# Fitting a small helical binder to a DUF4268 protein

Let's begin with the surface the binder covers: one face of a helix, a neighboring strand and the loops around them, where aromatic side chains lie among charged ones. It belongs to our target, a DUF4268 domain-containing protein from a Dehalococcoidia bacterium.

Here is the target: MIVDQEAQGCASVAAALEVLAEREPELRERFRLDKTARSAQTGGSAQWCIAYQLGVVTNPADTTGTIAPRVAAQLTLQHRNSEALLFAVAERRDQVEATIGHRLSWLPGGESGGKLRSIIRSWRPMEGSPEELGAWMAEEMVRLREALAPALEAAGVDAP

And here is the starting minibinder, 64 residues long: LEEKIRRYLKEKGVLSPEMEKIAREFVRWQKRGGSLEDFVEKALRTYSAKTMEQFYRIVKEVLQ

This is the structural model for those sequences.
């Protein structure tokens, strides 16, 4: 059971990167797989502050591991000022959501692993074929980057 | 907890009917086991980023 979900996650991320390679090859080249291959993100320095990320995500409120897994396209703000950056970007929340055409999750940072981490996320249940999930993640990533770019600029954040 | 949050909001000069409503909503949420971070994520659907940043910063101090 868990093995099947890990394989679905890996295949979905691989499919997402294939779609990005076809649609936006320069963007594809900026993504790197993590060691589990169930997630990929832009950026590659040891000083990650801001990255676009796609892949399998867990619900932080799920302390028992009983909530079904999700896939997401998201911006991760991993910086000691990540909460202030999240709220600064959220000042344009209505514009961002109008551009992308649906609501996003705007999660300020919390205590996790000793680093402050805020997230702006689009997600769906991990249901369906790896091809369907991968296409969704890739297309949503493209839409998310387009929608967030003006809000990041307004907040003084260099777009990753 | 609600009265402490209200006191801190008043001391910081941001107490208002809106902030009192947010505080009551948060206390109810927390009694059900919810975190401040998840509350803010939900509340941003209703309240402005500026309002929620003020609330978040003050309540983090209260909960320390």

Everything I say about binding is estimated from computed structures, and none of it has been tested at the bench. Each trial edits the best binder so far, which I call the working design. Edited residues are always the binder's.

## Trial 1

We start with Glu41 to Leu and Glu53 to Pro. Glu41, in helix 3, lies along target Ser105, Trp106 and Leu107, hydrogen-bonding to the serine. Glu53, in helix 4, rests on target Phe87.

In the model, this pair seems highly unfavorable to binding. No reliable placement emerges. Leucine cannot keep that hydrogen bond and proline may distort the helix, so either could be responsible.

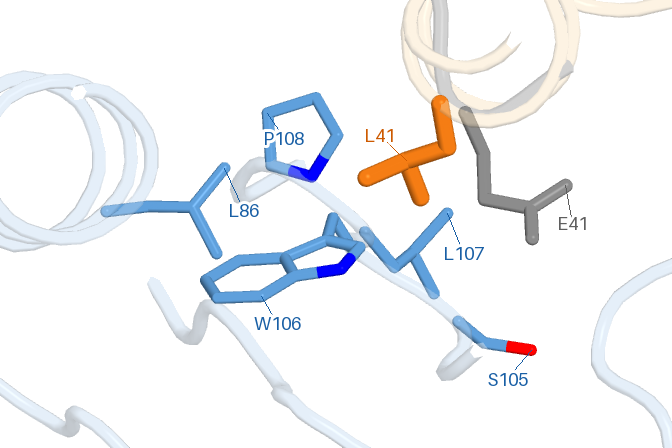
Glu41 to Leu, overlaid on the earlier pose near target Ser105, Trp106 and Leu107, with the old side chain gray, the new one orange and target residues blue. Dashes in these pictures mark polar contacts in a single prediction; the text goes by what most predictions agree on, which may be fewer bonds.

## Trial 2

Next come Glu53 to Gln and Tyr56 to His. Both original residues touch target Phe87; Tyr56 also meets target Pro108 and hydrogen-bonds to target Glu83.

The prediction classes this mutant as affinity-reducing. Its position on the target is uncertain, so the contacts offer no explanation.

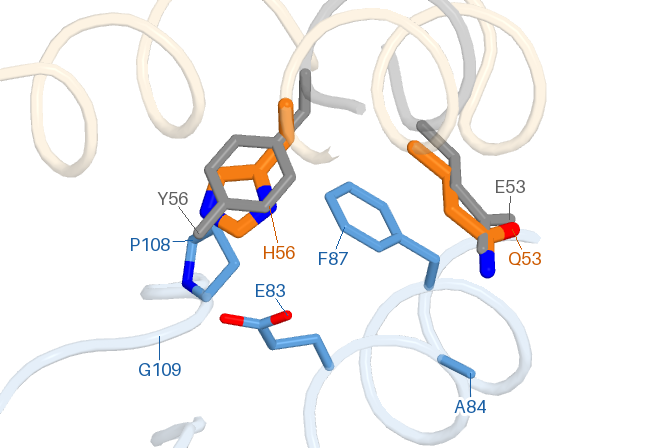
Tyr56 to His and Glu53 to Gln, with target Glu83, Phe87 and Pro108.

## Trial 3

Now take Glu37 to Asp and Asp38 to Gly, in helix 3. Glu37 leans on target Gly110, and Asp38 grazes target Leu107.

Predicted recognition of the target is intact but no better, so we keep the working design. Asp37 hydrogen-bonds to the backbone of target Gly109, and Gly38 brushes target Ala61. Apparently this edge tolerates some rearrangement.

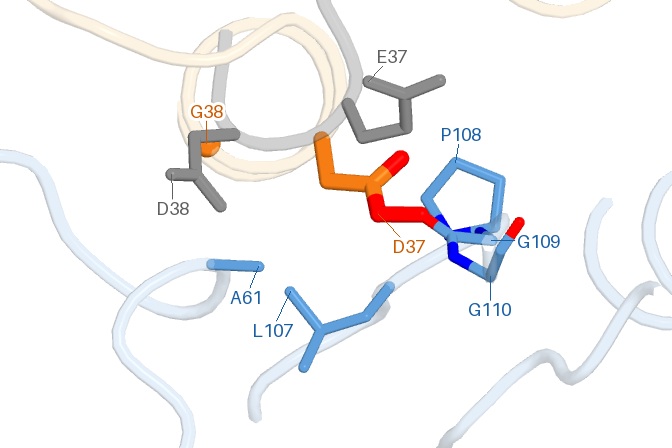
Glu37 to Asp and Asp38 to Gly, with target Ala61, Leu107, Gly109 and Gly110.

## Trial 4

Glu41 to Asp shortens the acid that lies along the target strand, bonded to its Ser105.

So here's the deal: this variant is predicted to bind far better, and it becomes the working design. Asp41 keeps the same three neighbors but now hydrogen-bonds to the backbone of target Trp106. The charge is unchanged, so the gain probably comes from a reach that suits the strand's backbone.

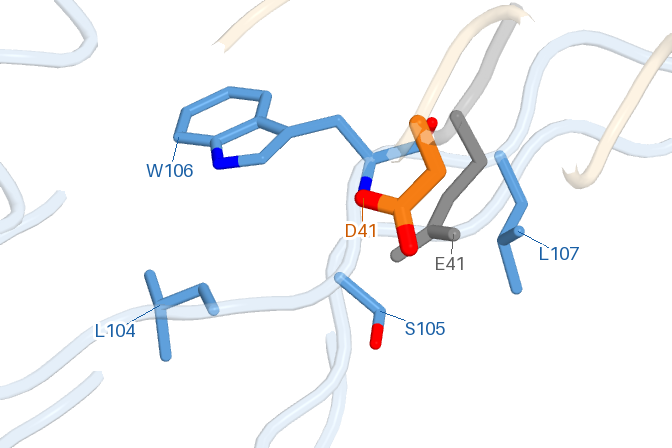
Glu41 to Asp, with target Ser105, Trp106 and Leu107.

## Trial 5

Consider Tyr47 to Gln with Tyr56 to Met. Tyr47, in a loop, just reaches target Arg93. Tyr56 sits against target Glu83, Phe87 and Pro108, hydrogen-bonding to that glutamate and to the backbone of target Gly109.

The calculation suggests poorer binding. Gln47 makes no lasting contact, while Met56 keeps the packing without either hydrogen bond. Losing the ring at 56 may matter, but we cannot separate the edits.

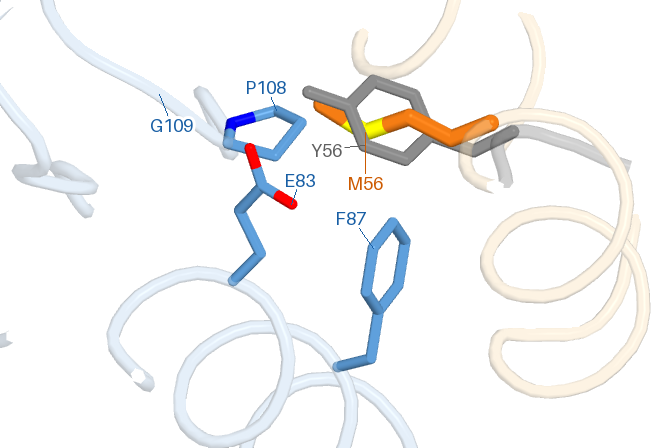
Tyr56 to Met, with target Glu83, Phe87, Pro108 and Gly109.

## Trial 6

Tyr56 to Ser, alone, replaces the ring lying against target Phe87 and Pro108.

With this edit, the binder's predicted rank falls far below the working design. Ser56 still hydrogen-bonds to target Glu83 and touches Phe87, but loses the target's Pro108 and Gly109. A hydroxyl alone seems unable to replace a ring spanning helix and loop.

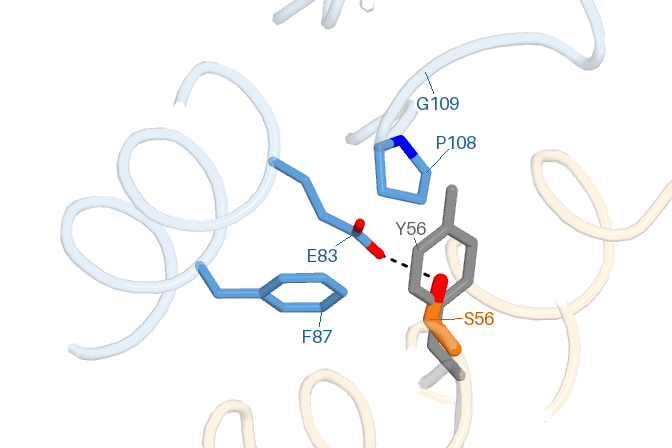
Tyr56 to Ser, with target Glu83, Phe87, Pro108 and Gly109.

## Trial 7

Here we pair Arg45 to Trp with Ala49 to Leu. Arg45 lies against the similarly charged target Arg103, and Ala49 nestles against target Ala90 and Glu91.

These edits appear strongly unfavorable to modeled binding. No trustworthy pose results. Either larger side chain might crowd the interface.

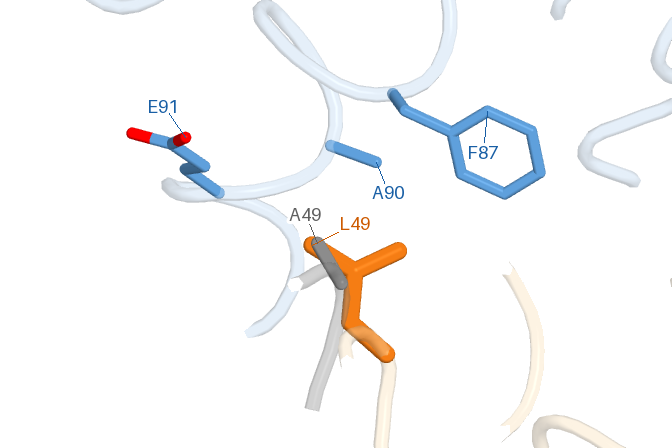
Ala49 to Leu, with target Phe87, Ala90 and Glu91.

## Trial 8

Tyr56 to Gln puts a flexible amide where the ring meets target Glu83, Phe87 and Pro108.

The computed classification is sharply affinity-reducing. The binder finds no convincing position, suggesting that hydrogen-bonding ability is not enough here.

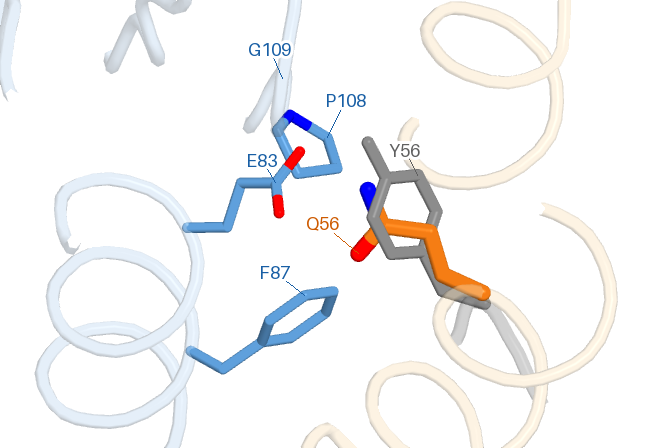
Tyr56 to Gln, with target Glu83, Phe87 and Pro108.

## Trial 9

Now Tyr56 to His comes by itself, at the same contact with target Glu83, Phe87 and Pro108.

Modeled recognition stays about the same, and the working design keeps tyrosine. His56 touches all three without tyrosine's hydrogen bonds, and binder Lys60 gains contact with target Glu83. Set beside serine and glutamine, this suggests that the flat aromatic ring is what counts.

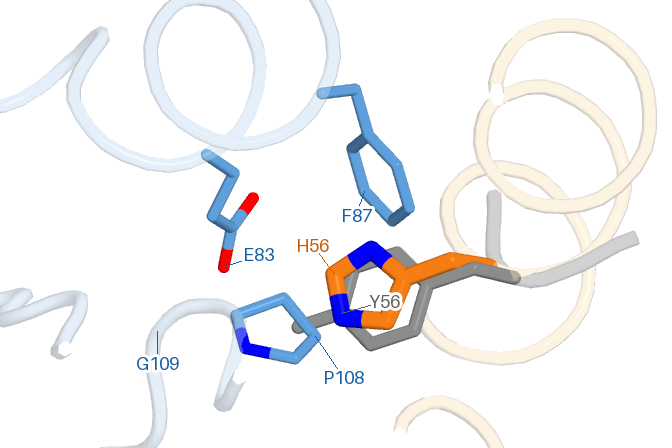
Tyr56 to His, with target Glu83, Phe87 and Pro108.

## Trial 10

Met52 to Leu and Glu53 to Asp both face target Phe87, which Met52 skims and Glu53 rests against.

Here's how it goes: the variant is expected to bind worse. Both contacts persist, and new ones appear elsewhere, so the contacts don't account for the decline.

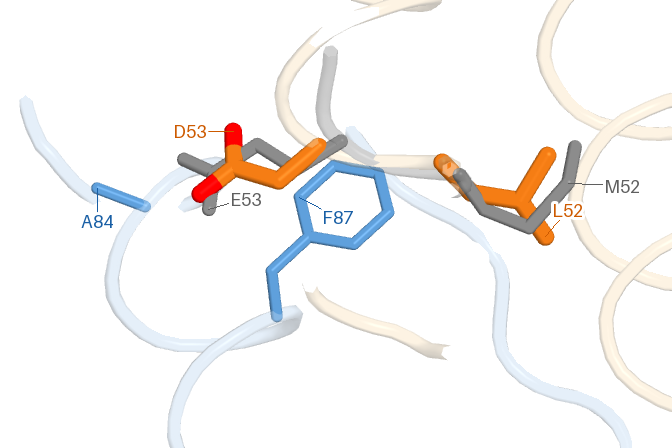
Glu53 to Asp and Met52 to Leu, with target Ala84 and Phe87.

## Trial 11

We try Leu44 to Ile with Glu53 to Asp. Leu44 touches target Arg93 and Trp106, its backbone hydrogen-bonding to the arginine. Glu53 touches target Phe87.

The estimate points to poorer binding. Ile44 keeps the backbone bond but shifts its packing to target Phe87, where Asp53 also sits. That shift may be costly, although Asp53, shared with the previous trial, is also a suspect.

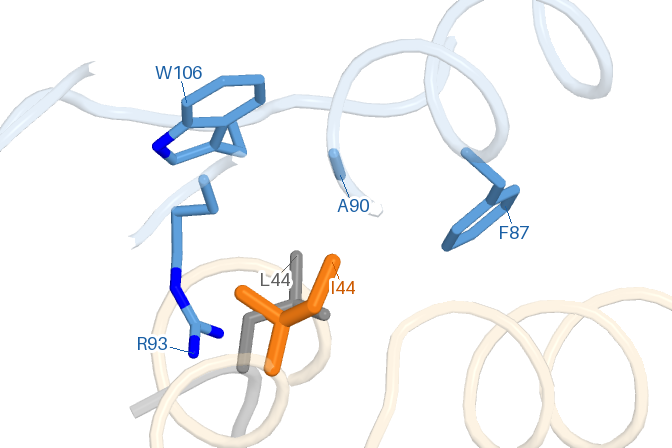
Leu44 to Ile, with target Phe87, Arg93 and Trp106.

## Trial 12

Next are Leu44 to Asp and Tyr47 to Phe. Leu44 rests on target Arg93 and Trp106, while Tyr47 only brushes the arginine.

This binder is predicted to rank far below the working design. It has no dependable pose. Putting a charge where leucine meets tryptophan is a plausible cause, though not an isolated one.

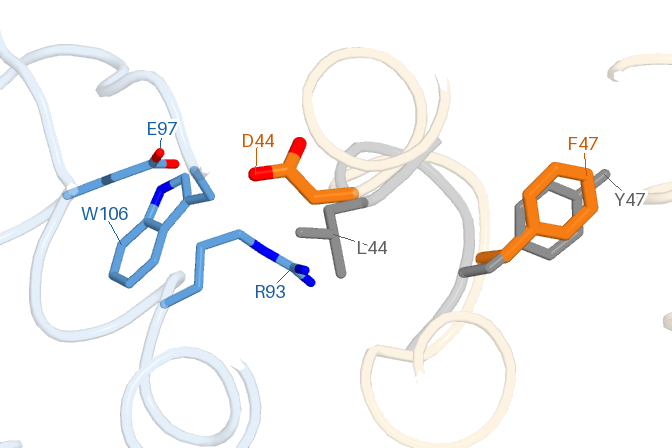
Leu44 to Asp and Tyr47 to Phe, overlaid on the earlier pose, with target Arg93, Glu97 and Trp106.

## Trial 13

Asp41 to Asn removes the charge from the residue bonded to the backbone of target Trp106.

The edit seems inconsequential for predicted binding, and aspartate stays. Asn41 preserves that bond and the strand contacts, supporting the idea that length and hydrogen bonding matter more than charge here.

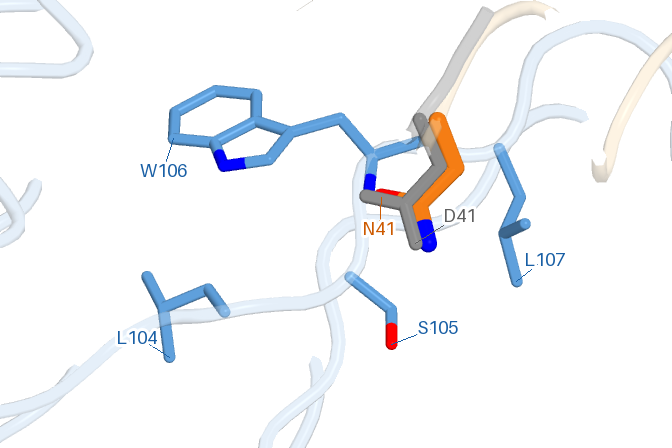
Asp41 to Asn, with target Ser105, Trp106 and Leu107.

## Trial 14

Now we combine Asp38 to Asn and Ala49 to Pro. Asp38 grazes target Leu107, and Ala49 meets target Ala90 and Glu91.

The mutant is predicted to be affinity-enhancing, and both edits enter the working design. Pro49 adds target Phe87, Asn38 lightly touches the target loop from Pro60 to Asp62, and binder Trp29 and Arg32 reach target Thr63. Proline often suits a helix's beginning and may steady helix 4, but either edit could contribute.

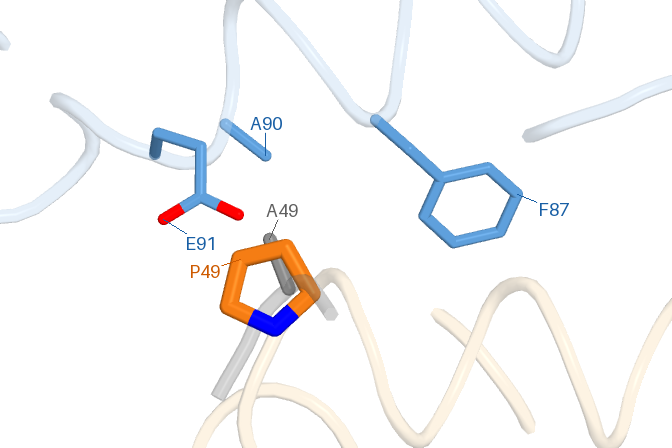
Ala49 to Pro, with target Phe87, Ala90 and Glu91.

## Trial 15

Take Glu37 to Leu and Arg45 to Leu. Glu37 now touches target Pro108. Arg45 lies against target Arg93 and Arg103, forms a salt bridge with target Glu97 and bonds to the backbone of target Leu104.

Modeling suggests much poorer binding. Leu37 keeps its contact, but Leu45 retains only target Arg103, and binder Asp41 loses packing against target Trp106 and Leu107. Removing the polar links at 45 may loosen the hold on the strand.

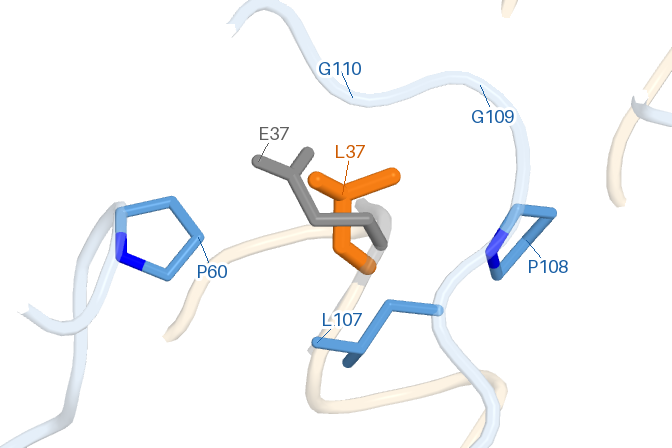
Glu37 to Leu, with target Leu107, Pro108 and Gly109.

## Trial 16

Arg32 to Ala trims a helix 2 side chain that touches target Thr63.

The variant's computed rank is alongside the working design, which we keep. Ala32 has no persistent partner, so this contact looks dispensable.

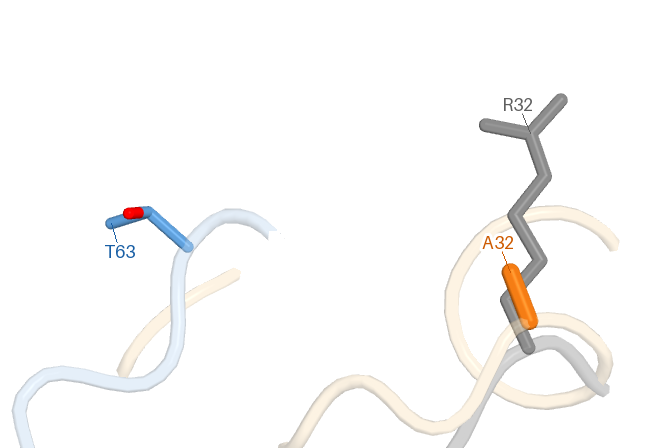
Arg32 to Ala, with target Thr63.

## Trial 17

We turn to Pro49 to Ala with Tyr56 to Met. Pro49 touches target Phe87, Ala90 and Glu91; Tyr56 touches target Glu83, Phe87 and Pro108.

Together they seem very unfavorable to predicted binding. Ala49 keeps its neighbors, while Met56 loses target Glu83, hydrogen bond included. The missing ring and the loss of proline's rigidity may both contribute.

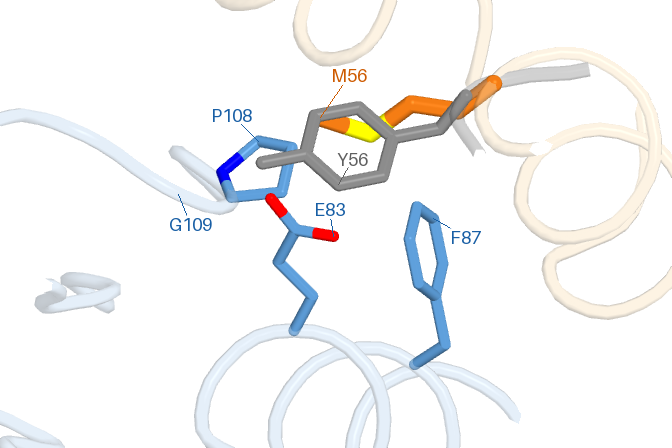
Tyr56 to Met, with target Glu83, Phe87 and Pro108.

## Trial 18

Here are Asp41 to Leu and Lys50 to Arg. Asp41 bonds to the target strand, and Lys50 just reaches target Glu91.

The model classes this mutant as severely affinity-reducing. Its placement is unresolved. Leucine's side chain cannot hydrogen-bond to the strand, which would also fit trial 1, though neither trial tests it alone.

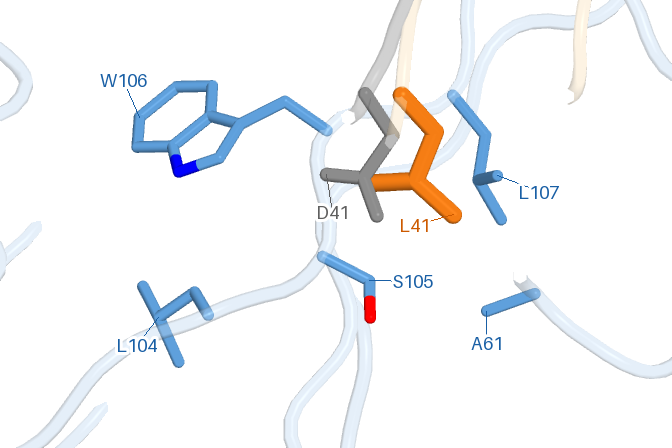
Asp41 to Leu, with target Ser105, Trp106 and Leu107.

## Trial 19

Consider Glu37 to Ala and Arg45 to Asp. Glu37 rests on target Pro108, while Arg45 pairs with target Glu97 but sits close to target Arg93 and Arg103.

Predicted recognition is better, and both edits are carried forward. Ala37 only skims the target. Asp45 forms salt bridges with both arginines, binder Asp41 gains one with target Arg103, and binder Leu44 regains packing against target Arg93. Turning repulsion into attraction is the likely explanation, although the alanine may also help.

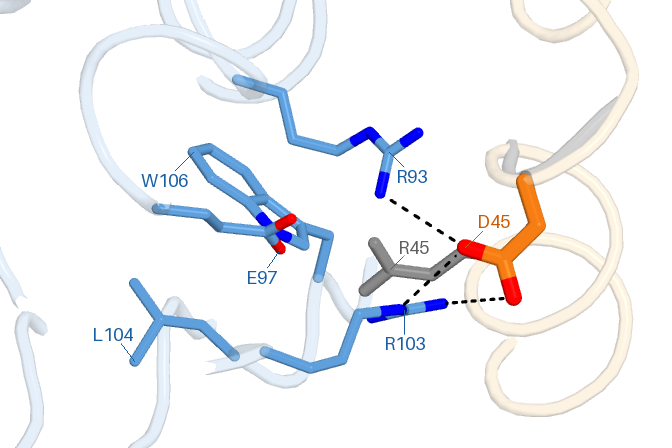
Arg45 to Asp, with target Arg93, Glu97 and Arg103.

## What this target wants

The best design overall is: LEEKIRRYLKEKGVLSPEMEKIAREFVRWQKRGGSLANFVDKALDTYSPKTMEQFYRIVKEVLQ

It carries Glu37 to Ala, Asp38 to Asn, Glu41 to Asp, Arg45 to Asp and Ala49 to Pro, and is predicted to bind far better than the start, with a confidently modeled interface.

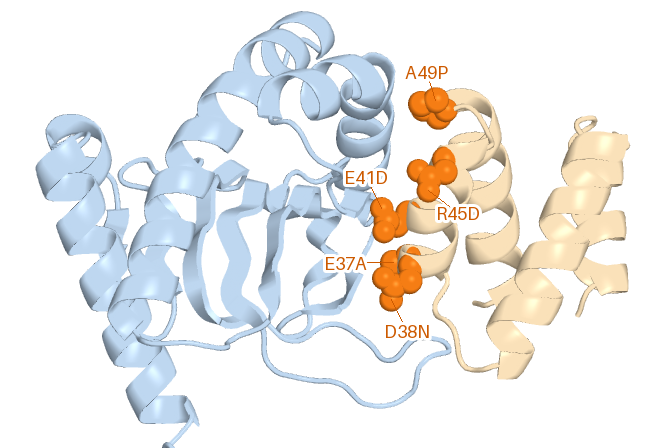
The final complex, with the target pale blue, the binder pale orange and side chains that differ from the start as orange spheres.

The clearest lessons come from single edits. The predictions favor a short polar side chain, Asp or Asn, at binder position 41, bonding to the backbone of target Trp106. At 56 they favor an aromatic ring, Tyr or His, against target Glu83, Phe87 and Pro108.

Paired edits make a more tentative case for an acid at binder position 45, facing target Arg93 and Arg103, a compact proline at 49 against the target helix, and keeping binder Leu44 and Glu53. Binder Val40, against target Phe87 and Pro108, and binder Lys60, paired with target Glu83, also form the interface but go untested.

The predictions argue against serine or glutamine at binder position 56 and, less certainly, against methionine there, leucine at 41, hydrophobic residues at 45, an acid at 44 and bulk at 49.